The target was phosphoenolpyruvate guanylyltransferase from Thermobaculum terrenum.

Target sequence: MSAMNIAVLVPVKKLDKAKMRMADTLDRSQRRQLMMVTLRRVLSALQKAQIGDVYLVASDPQVKNIACDLCVKFIPDQGDELNPSLELARGELCQNYDALLVVFGDLPMISDKDIKTIVRLGSSKPSCVIAPDKRNVGTNVLFLHPPYLLPFTFGGNSYERFRSNCEKLGVQFLVYQSQNTALDLDYPQDILDLAALRGHKISGLEEILDPGVLAQISQVTSMSGAKMGA

Starting minibinder sequence: MTKRELKRVIRLVVRELLDDLLPGVLANQFDRARRRRAAAGLSSEGMSDEELWNAMTDADRAIYLRQRELSAEAMAIPDADEEADRRRQ

Predicted structure:
């Protein structure tokens, strides 16, 4: 269980381009703060899990400062596109590692337990393990054992592309389902979904929202939790 | 729900995420301090939190304090409507 060397890649978009689907609701400063807070939570969960060496893949100086603050390694990224940036980072690292884990920085609920479970699922033999987004279309976490098992094909409908590539290669494909890994912050509704999941812990929601809205948030949370493996 | 209400919810959520994070950052810094002391051949057994805080490097303490600043900054992020109102003056 403990002998596997794992590299963890956390790709981070340039902050000017982050959360653009929220731009009608949040200004640039708010989007940057939301991104930075969420990234720190993801990195904290990864460090608590202690399953491998964590590398931020980014170009933003503020992200580099977070790496220094948390003693996380940093791979400078000058590219504008996710998949090429990850391929370059993998090329620099793969000779030293038995497996590779990709975790995005916008998963505010991800825990060390989620991370450990994903790694455990993929450790016994060559495997691709994914944690999909809440729509089961995108991919929020990717574990590759060994590191070059598959090309990086993130982007629209990446879940199906990873599944299909595993089928073609005859390699094990596993799916980790959890609300904690499924919730990524991309649209304003995702913030409401997060508030619903944390509603009893967020002071002041009752002062802002009408009782009918609060009841609907509570109802959605109860349904999602039960189906996602409560 | 209005755009104003949504912005207020987002501010509360960001604050709660930062407040949740802070205890974990402290625990990590205390664990780093314990590891550094062990590497130097020093025992941490029986040390209070105050004793560990005082034994930390300035760099470790600065990381914790910076996280406290981020929590305070989340409360200070201006609403776009509030920012526009201030510019009219």
């Amino acid at each position: 269980m403990s002998a596997m060397n794992i590299a963890v890649l956390v790709p981070v978009k340039k902050l000017d381009k982050a959360k653009m689907r929220m731009a009608d609701t949040l200004d640039r400063s708010q989007r940057r703060q939301l991104m930075m807070v969420t990234l720190r939570r993801v990195l904290s969960a990864l460090q608590k899990a202690q399953i491998g060496d964590v590398y931020l893949v980014a170009s933003d100086p503020q992200v580099k400062n977070i790496a220094c603050d948390l003693c996380v390694k940093f791979i400078p990224d000058q590219g504008d596109e996710l998949n090429p940036s990850l391929e370059l980072a993998r090329g620099e690292l793969c000779q030293n590692y038995d497996a590779l884990l990709v975790v995005f920085g916008d998963l505010p609920m991800i825990s060390d337990k989620d991370i450990k479970t994903i790694v455990r699922l993929g450790s016994s033999k060559p495997s691709c393990v994914i944690a999909p987004d809440k729509r089961n279309v995108g991919t929020n976490v990717l574990f590759l054992h060994p590191p070059y098992l598959l090309p990086f094909t993130f982007g629209g409908n990446s879940y199906e592309r990873f599944r299909s590539n595993c089928e073609k290669l005859g390699v094990q494909f596993l799916v980790y389902q959890s609300q904690n890994t499924a919730l990524d912050l991309d649209y304003p509704q995702d913030i409401l979904d997060l508030a619903a999941l944390r509603g009893h812990k967020i002071s002041g929601l009752e002062e802002i929202l009408d009782p009918g809205v609060l009841a609907q948030i509570s109802q959605v949370t109860s349904m999602s939790g039960a189906k996602m493996g409560a | 729900m209005t755009k104003r209400e949504l912005k207020r919810v987002i501010r509360l959520v960001v604050r709660e995420l930062l407040d949740d994070l802070l205890p974990g950052v402290l625990a990590n810094q205390f664990d780093r301090a314990r590891r550094r002391r062990a590497a130097a051949g020093l025992s941490s057994e029986g040390m209070s939190d105050e004793e560990l805080w005082n034994a930390m490097t300035d760099a470790d303490r600065a990381i914790y304090l910076r996280q406290r600043e981020l929590s305070a900054e989340a409360m200070a992020i201006p609403d776009a409507d509030e920012e526009a109102d201030r510019r009219r003056q």

All structures and binding outcomes here were computed predictions, and none was measured experimentally.

## Trial 1: L17→Q and L21→I

With L17→Q and L21→I in binder helix 1, predicted binding stayed about level. Q17 hydrogen-bonded to target R41 and packed against L194 instead of V37 and R41. I21 kept target R40 but exchanged R41 for V37, and the pose shifted. The starting design remained the incumbent, the best design so far.

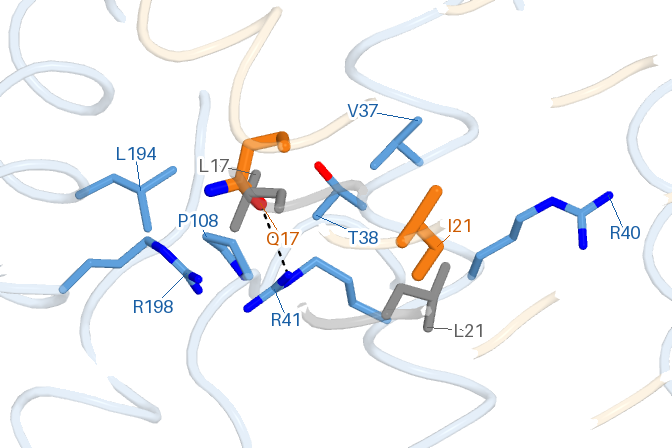
L17→Q and L21→I near target V37, R40, R41 and L194, with old side chains gray, new ones orange and target residues blue. Throughout, dashed lines are the polar contacts of just the one model drawn; the text counts only contacts that most of the models share.

## Trial 2: L6→P and D20→S

Carrying L6→P and D20→S in helix 1, the design was predicted to bind more weakly than the incumbent. L6 had rested against target T25 and L192, and D20 had formed salt bridges with target R41 and R198. The variant could not be placed reliably and was discarded. Helix disruption by proline, lost charge pairing or both may have been responsible.

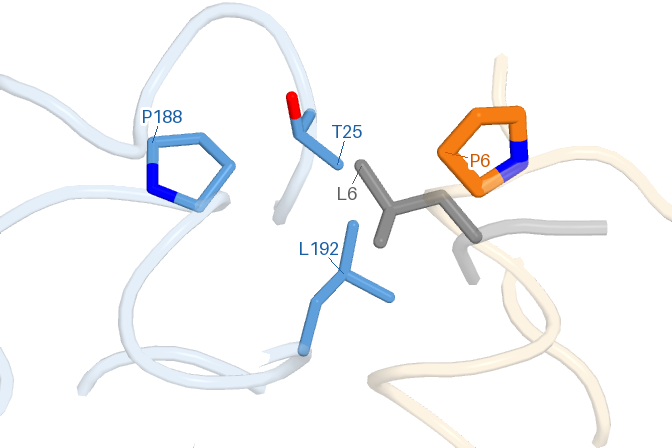
L6→P, overlaid on the earlier pose, near target T25, P188 and L192.

## Trial 3: R15→V

The R15→V mutant looked like a step backward in the predictions and was dropped. R15, in helix 1, had made no consistent target contact, yet the variant had no dependable binding pose. The contacts did not explain this result.

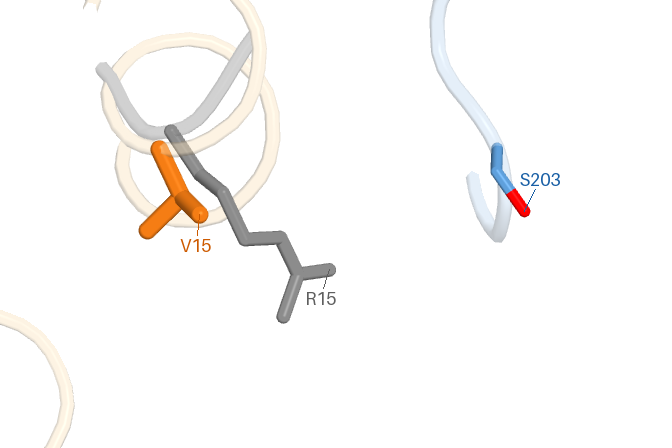
R15→V, overlaid on the earlier pose, near target S203.

## Trial 4: L17→Q

Once L17→Q alone was in the sequence, computed affinity was essentially unchanged. Glutamine preserved leucine's packing and backbone hydrogen bond with target R41 and added another hydrogen bond to it, but lost target V37. The polar gain may have offset the hydrophobic loss, and the incumbent stood.

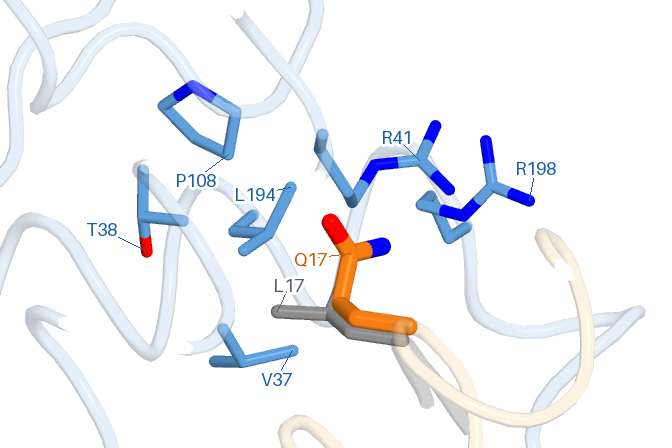
L17→Q near target V37, R41 and L194.

## Trial 5: K7→G

Judged against the incumbent, the K7→G variant's modelled hold on the target was firmer. This helix 1 lysine had packed against target T25, whereas glycine only grazed target Q30. Elsewhere, binder Q67 gained a hydrogen bond to target R40, binder L6 lost target L192, and binder E5 no longer lay near the like-charged target D210. The benefit may therefore have been indirect. The replacement was carried forward.

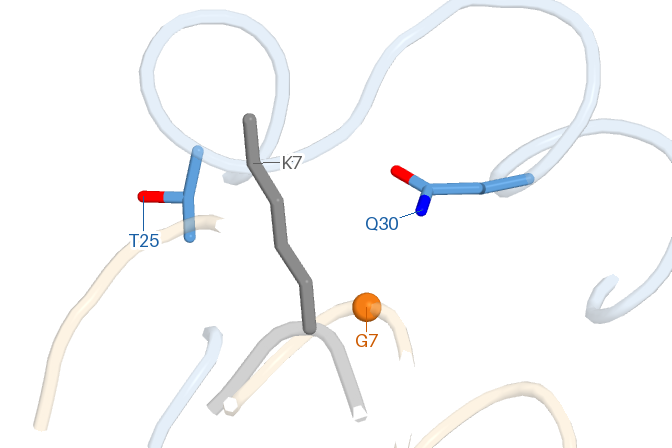
K7→G near target T25 and Q30.

## Trial 6: L18→S

The L18→S variant, modelled with the target, appeared to be a much stronger binder and became the incumbent. Leucine in helix 1 had packed against target V37, which serine scarcely reached. Binder L6 regained target L192, while binder Q67 lost its bond to target R40. These changes did not account for so large a gain.

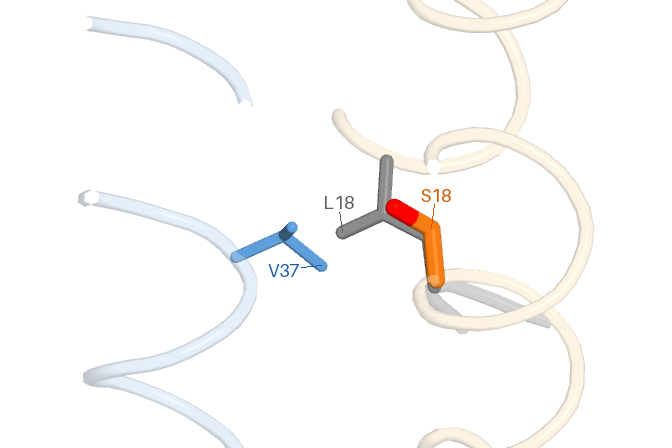
L18→S beside target V37.

## Trial 7: E16→A and P78→Y

With E16→A in helix 1 and P78→Y in helix 3, predicted binding rose. E16 had formed a salt bridge with target R198 and packed against K201 and I202; alanine merely brushed I202. P78 had lacked a stable contact, whereas tyrosine lay against target Q30 and hydrogen-bonded to its backbone. Binder V13 and L17 also gained hydrophobic contacts. Both replacements were kept, although their contributions could not be separated.

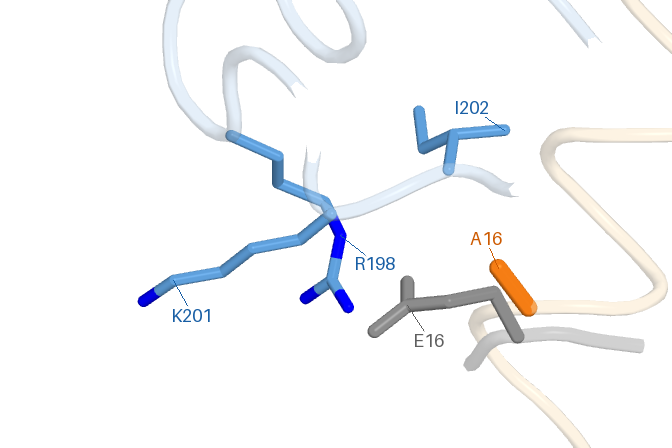
E16→A near target R198, K201 and I202.

## Trial 8: N28→R

Carrying N28→R, the design was expected to bind more weakly than the incumbent. N28, in helix 1, had hydrogen-bonded to the side chain and backbone of target S44 and packed against Q47 and K48. Arginine retained only Q47, and binder R35 lost target Q50. The short amide probably suited this polar site better, and it was retained.

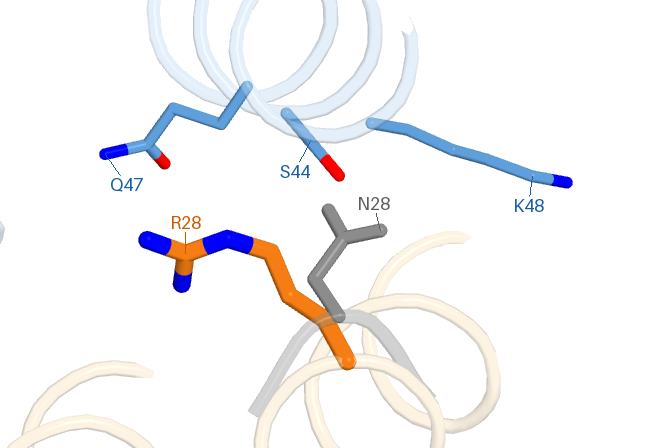
N28→R near target S44, Q47 and K48.

## Trial 9: L70→R and S71→N

The mutant combining L70→R and S71→N in helix 3 was a predicted setback and was rejected. Arginine traded leucine's packing against target R40 and I66 for a salt bridge with target D69. Asparagine lost serine's hydrogen bond to target R40. Either loss may have outweighed the new charge pair.

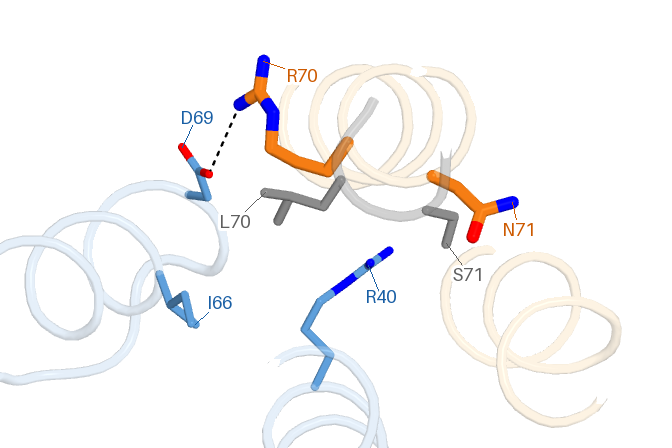
L70→R and S71→N near target R40, I66 and D69.

## Trial 10: N28→T

Once N28→T was introduced, computed affinity was lower. Threonine lost the hydrogen bonds to target S44 and only skimmed Q47 and K48, while binder A74 and Y78 lost their contacts with target Q33 and Q30. Both replacements of N28 thus gave up target S44, suggesting that asparagine's geometry mattered. The incumbent was unchanged.

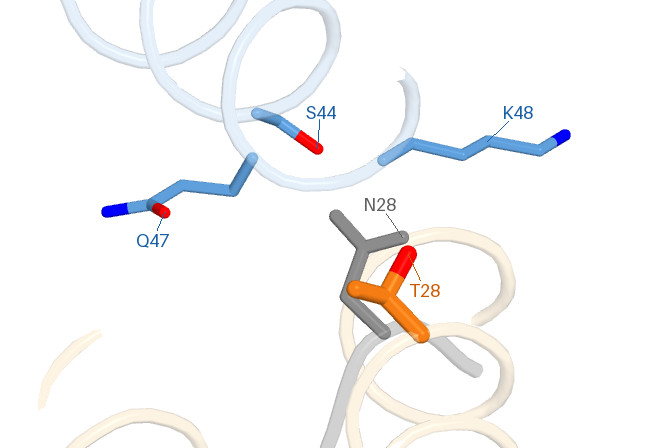
N28→T near target S44, Q47 and K48.

## Trial 11: A74→V

Relative to the incumbent, the A74→V variant's predicted hold was neither firmer nor looser. Valine kept this helix 3 position's contact with target Q33 and also reached V37. The extra hydrophobic contact brought no evident benefit, and alanine stayed.

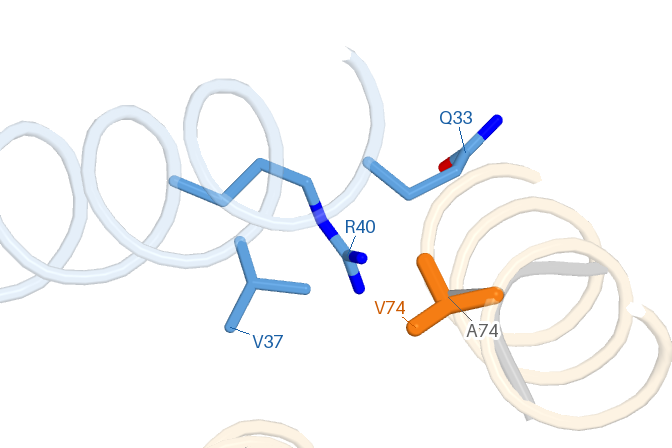
A74→V near target Q33, V37 and R40.

## Trial 12: K3→R

Modelled in the complex, the K3→R variant seemed no different as a binder. Lysine, early in helix 1, had hardly met target D24, whereas arginine packed against it and hydrogen-bonded to its backbone. Competition from water may have limited that bond's value. The replacement was not adopted.

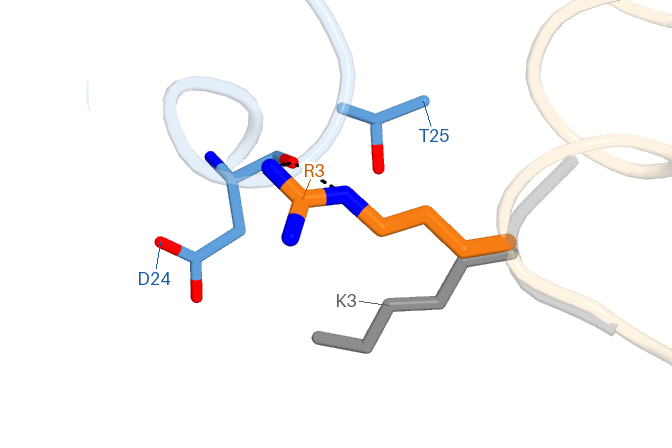
K3→R near target D24 and T25.

## Trial 13: S18→L

With S18→L in place, predicted binding rose, and this reversion was carried forward. Leucine restored the packing against target V37. Binder V9 gained target I208 and binder I77 gained target S29 and Q30, while binder L6 lost target L192. Because the opposite replacement had helped before A16 and Y78 were present, the preference may have depended on the surrounding sequence.

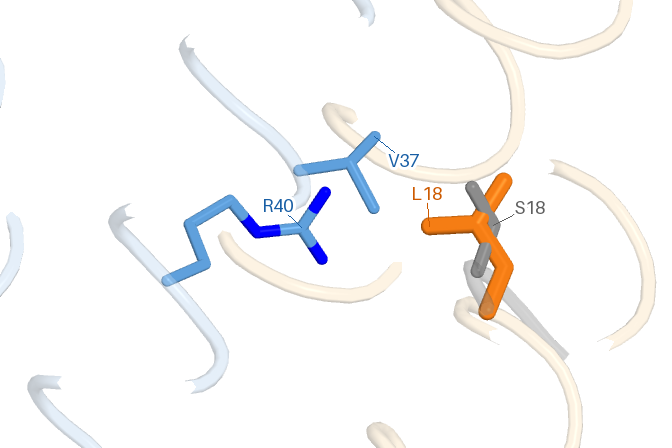
S18→L near target V37 and R40.

## Trial 14: L12→D

Carrying L12→D, the design was predicted to bind much like the incumbent, which was retained. Leucine in helix 1 had lain against target G204 and I208, whereas aspartate only grazed target H200. Binder R8 and V9 also lost target I208, but new contacts from binder M1, K3 and L6 may have compensated.

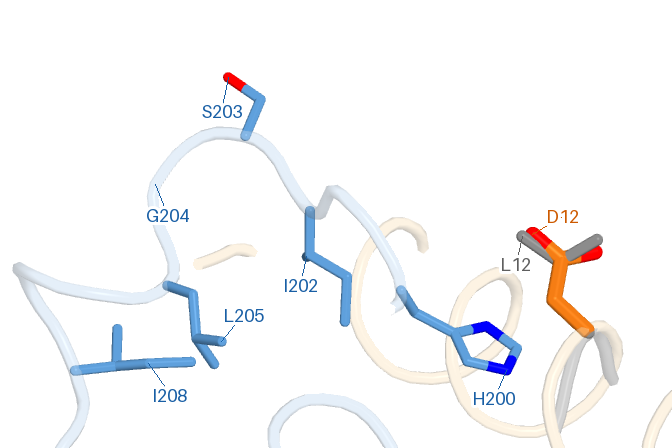
L12→D near target H200, G204 and I208.

## Trial 15: Y78→F

The Y78→F mutant looked neutral in the predictions. Phenylalanine preserved the packing against target Q30 but, lacking a hydroxyl, lost the hydrogen bond to its backbone. That bond therefore seemed dispensable. Tyrosine remained in the incumbent.

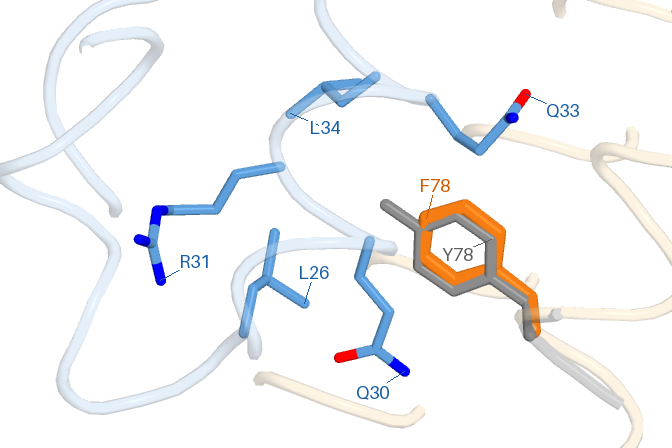
Y78→F near target L26, Q30 and Q33.

## Trial 16: L70→Y

Once L70→Y was in the binder, expected affinity was lower. Tyrosine kept target R40, exchanged I66 for M36 and hydrogen-bonded to the V37 backbone. However, binder S71 and Q67 lost hydrogen bonds with target R40, suggesting that the larger ring disturbed its neighbours. Leucine was retained.

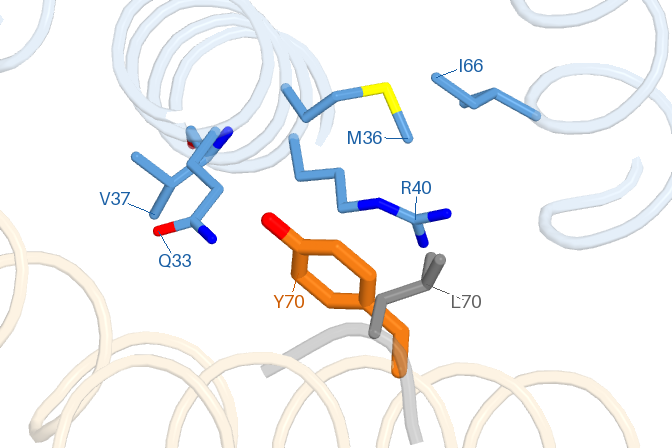
L70→Y near target M36, V37, R40 and I66.

## Trial 17: R8→G

Judged against the incumbent, the R8→G variant's computed hold was about the same. This helix 1 arginine had packed against target I208, which glycine scarcely touched, and binder V9 lost that contact too. Packing there apparently contributed little. The replacement was not kept.

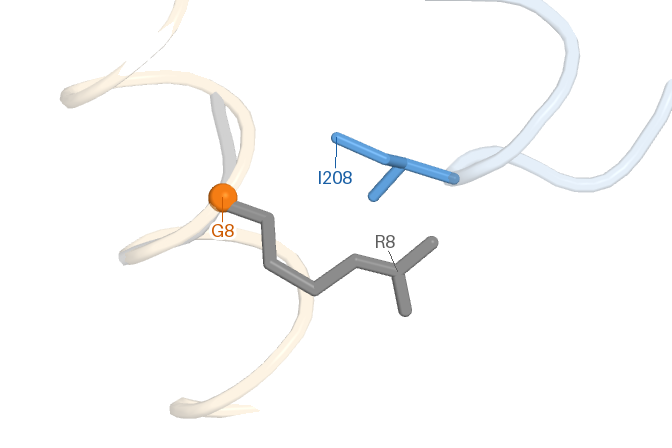
R8→G beside target I208.

## Trial 18: L70→F

The L70→F variant, modelled with the target, appeared to be a weaker binder and was discarded. Phenylalanine packed against target M36, V37 and R40 but lost I66, and the hydrogen bonds from binder Q67 and S71 to target R40 were lost as with tyrosine. This implicated aromatic bulk rather than the hydroxyl.

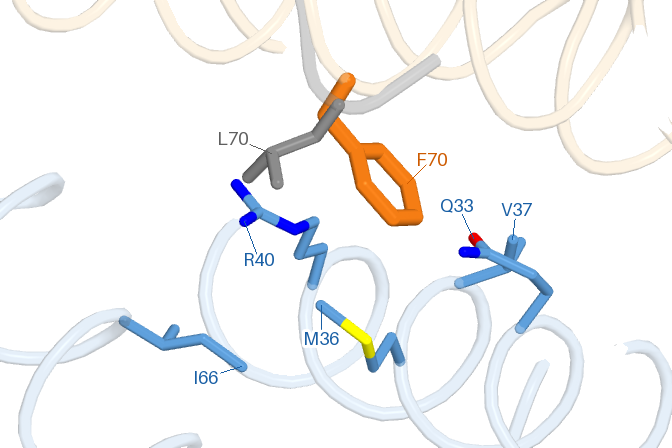
L70→F near target M36, V37, R40 and I66.

## Final design and target preferences

The best design carried K7→G, E16→A and P78→Y, had a confidently modelled interface, and was predicted to bind far better than the start.

Final sequence: MTKRELGRVIRLVVRALLDDLLPGVLANQFDRARRRRAAAGLSSEGMSDEELWNAMTDADRAIYLRQRELSAEAMAIYDADEEADRRRQ

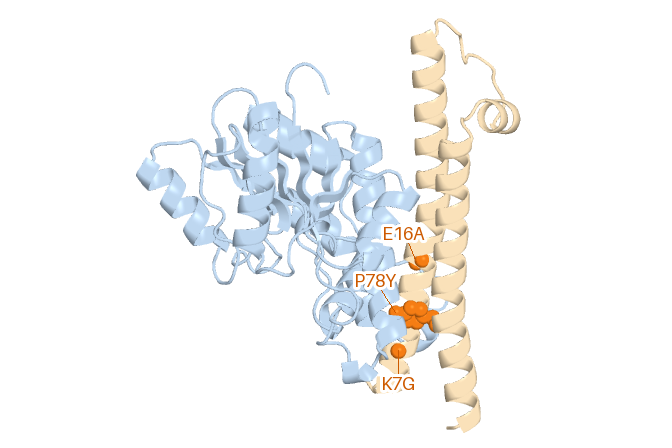
The final complex, with the target pale blue, the binder pale orange and side chains that differ from the start as orange spheres.

The predictions favored an interface carried by binder helices 1 and 3. In helix 1, hydrophobic L6, V9, I10 and V13 met target P188, I191, L194 and L205, while binder L17, L18 and L21 covered target V37, R40 and R41. Acidic D20 paired with target R41 and R198, although it was never replaced alone. The clearest preferences were for asparagine at binder position 28, bonding to target S44, and leucine at binder position 70, beside a serine at 71 that bonded to target R40. Either tyrosine or phenylalanine served at position 78.

The predictions also favored glycine over lysine at binder position 7, and leucine at 18 in the final background. The replacements tried at 3, 8, 12, 17, 21 and 74 made little difference, even when they added contacts. Changes to avoid were aromatic rings at 70, arginine or threonine at 28, valine at 15, and the pairs L6→P with D20→S and L70→R with S71→N.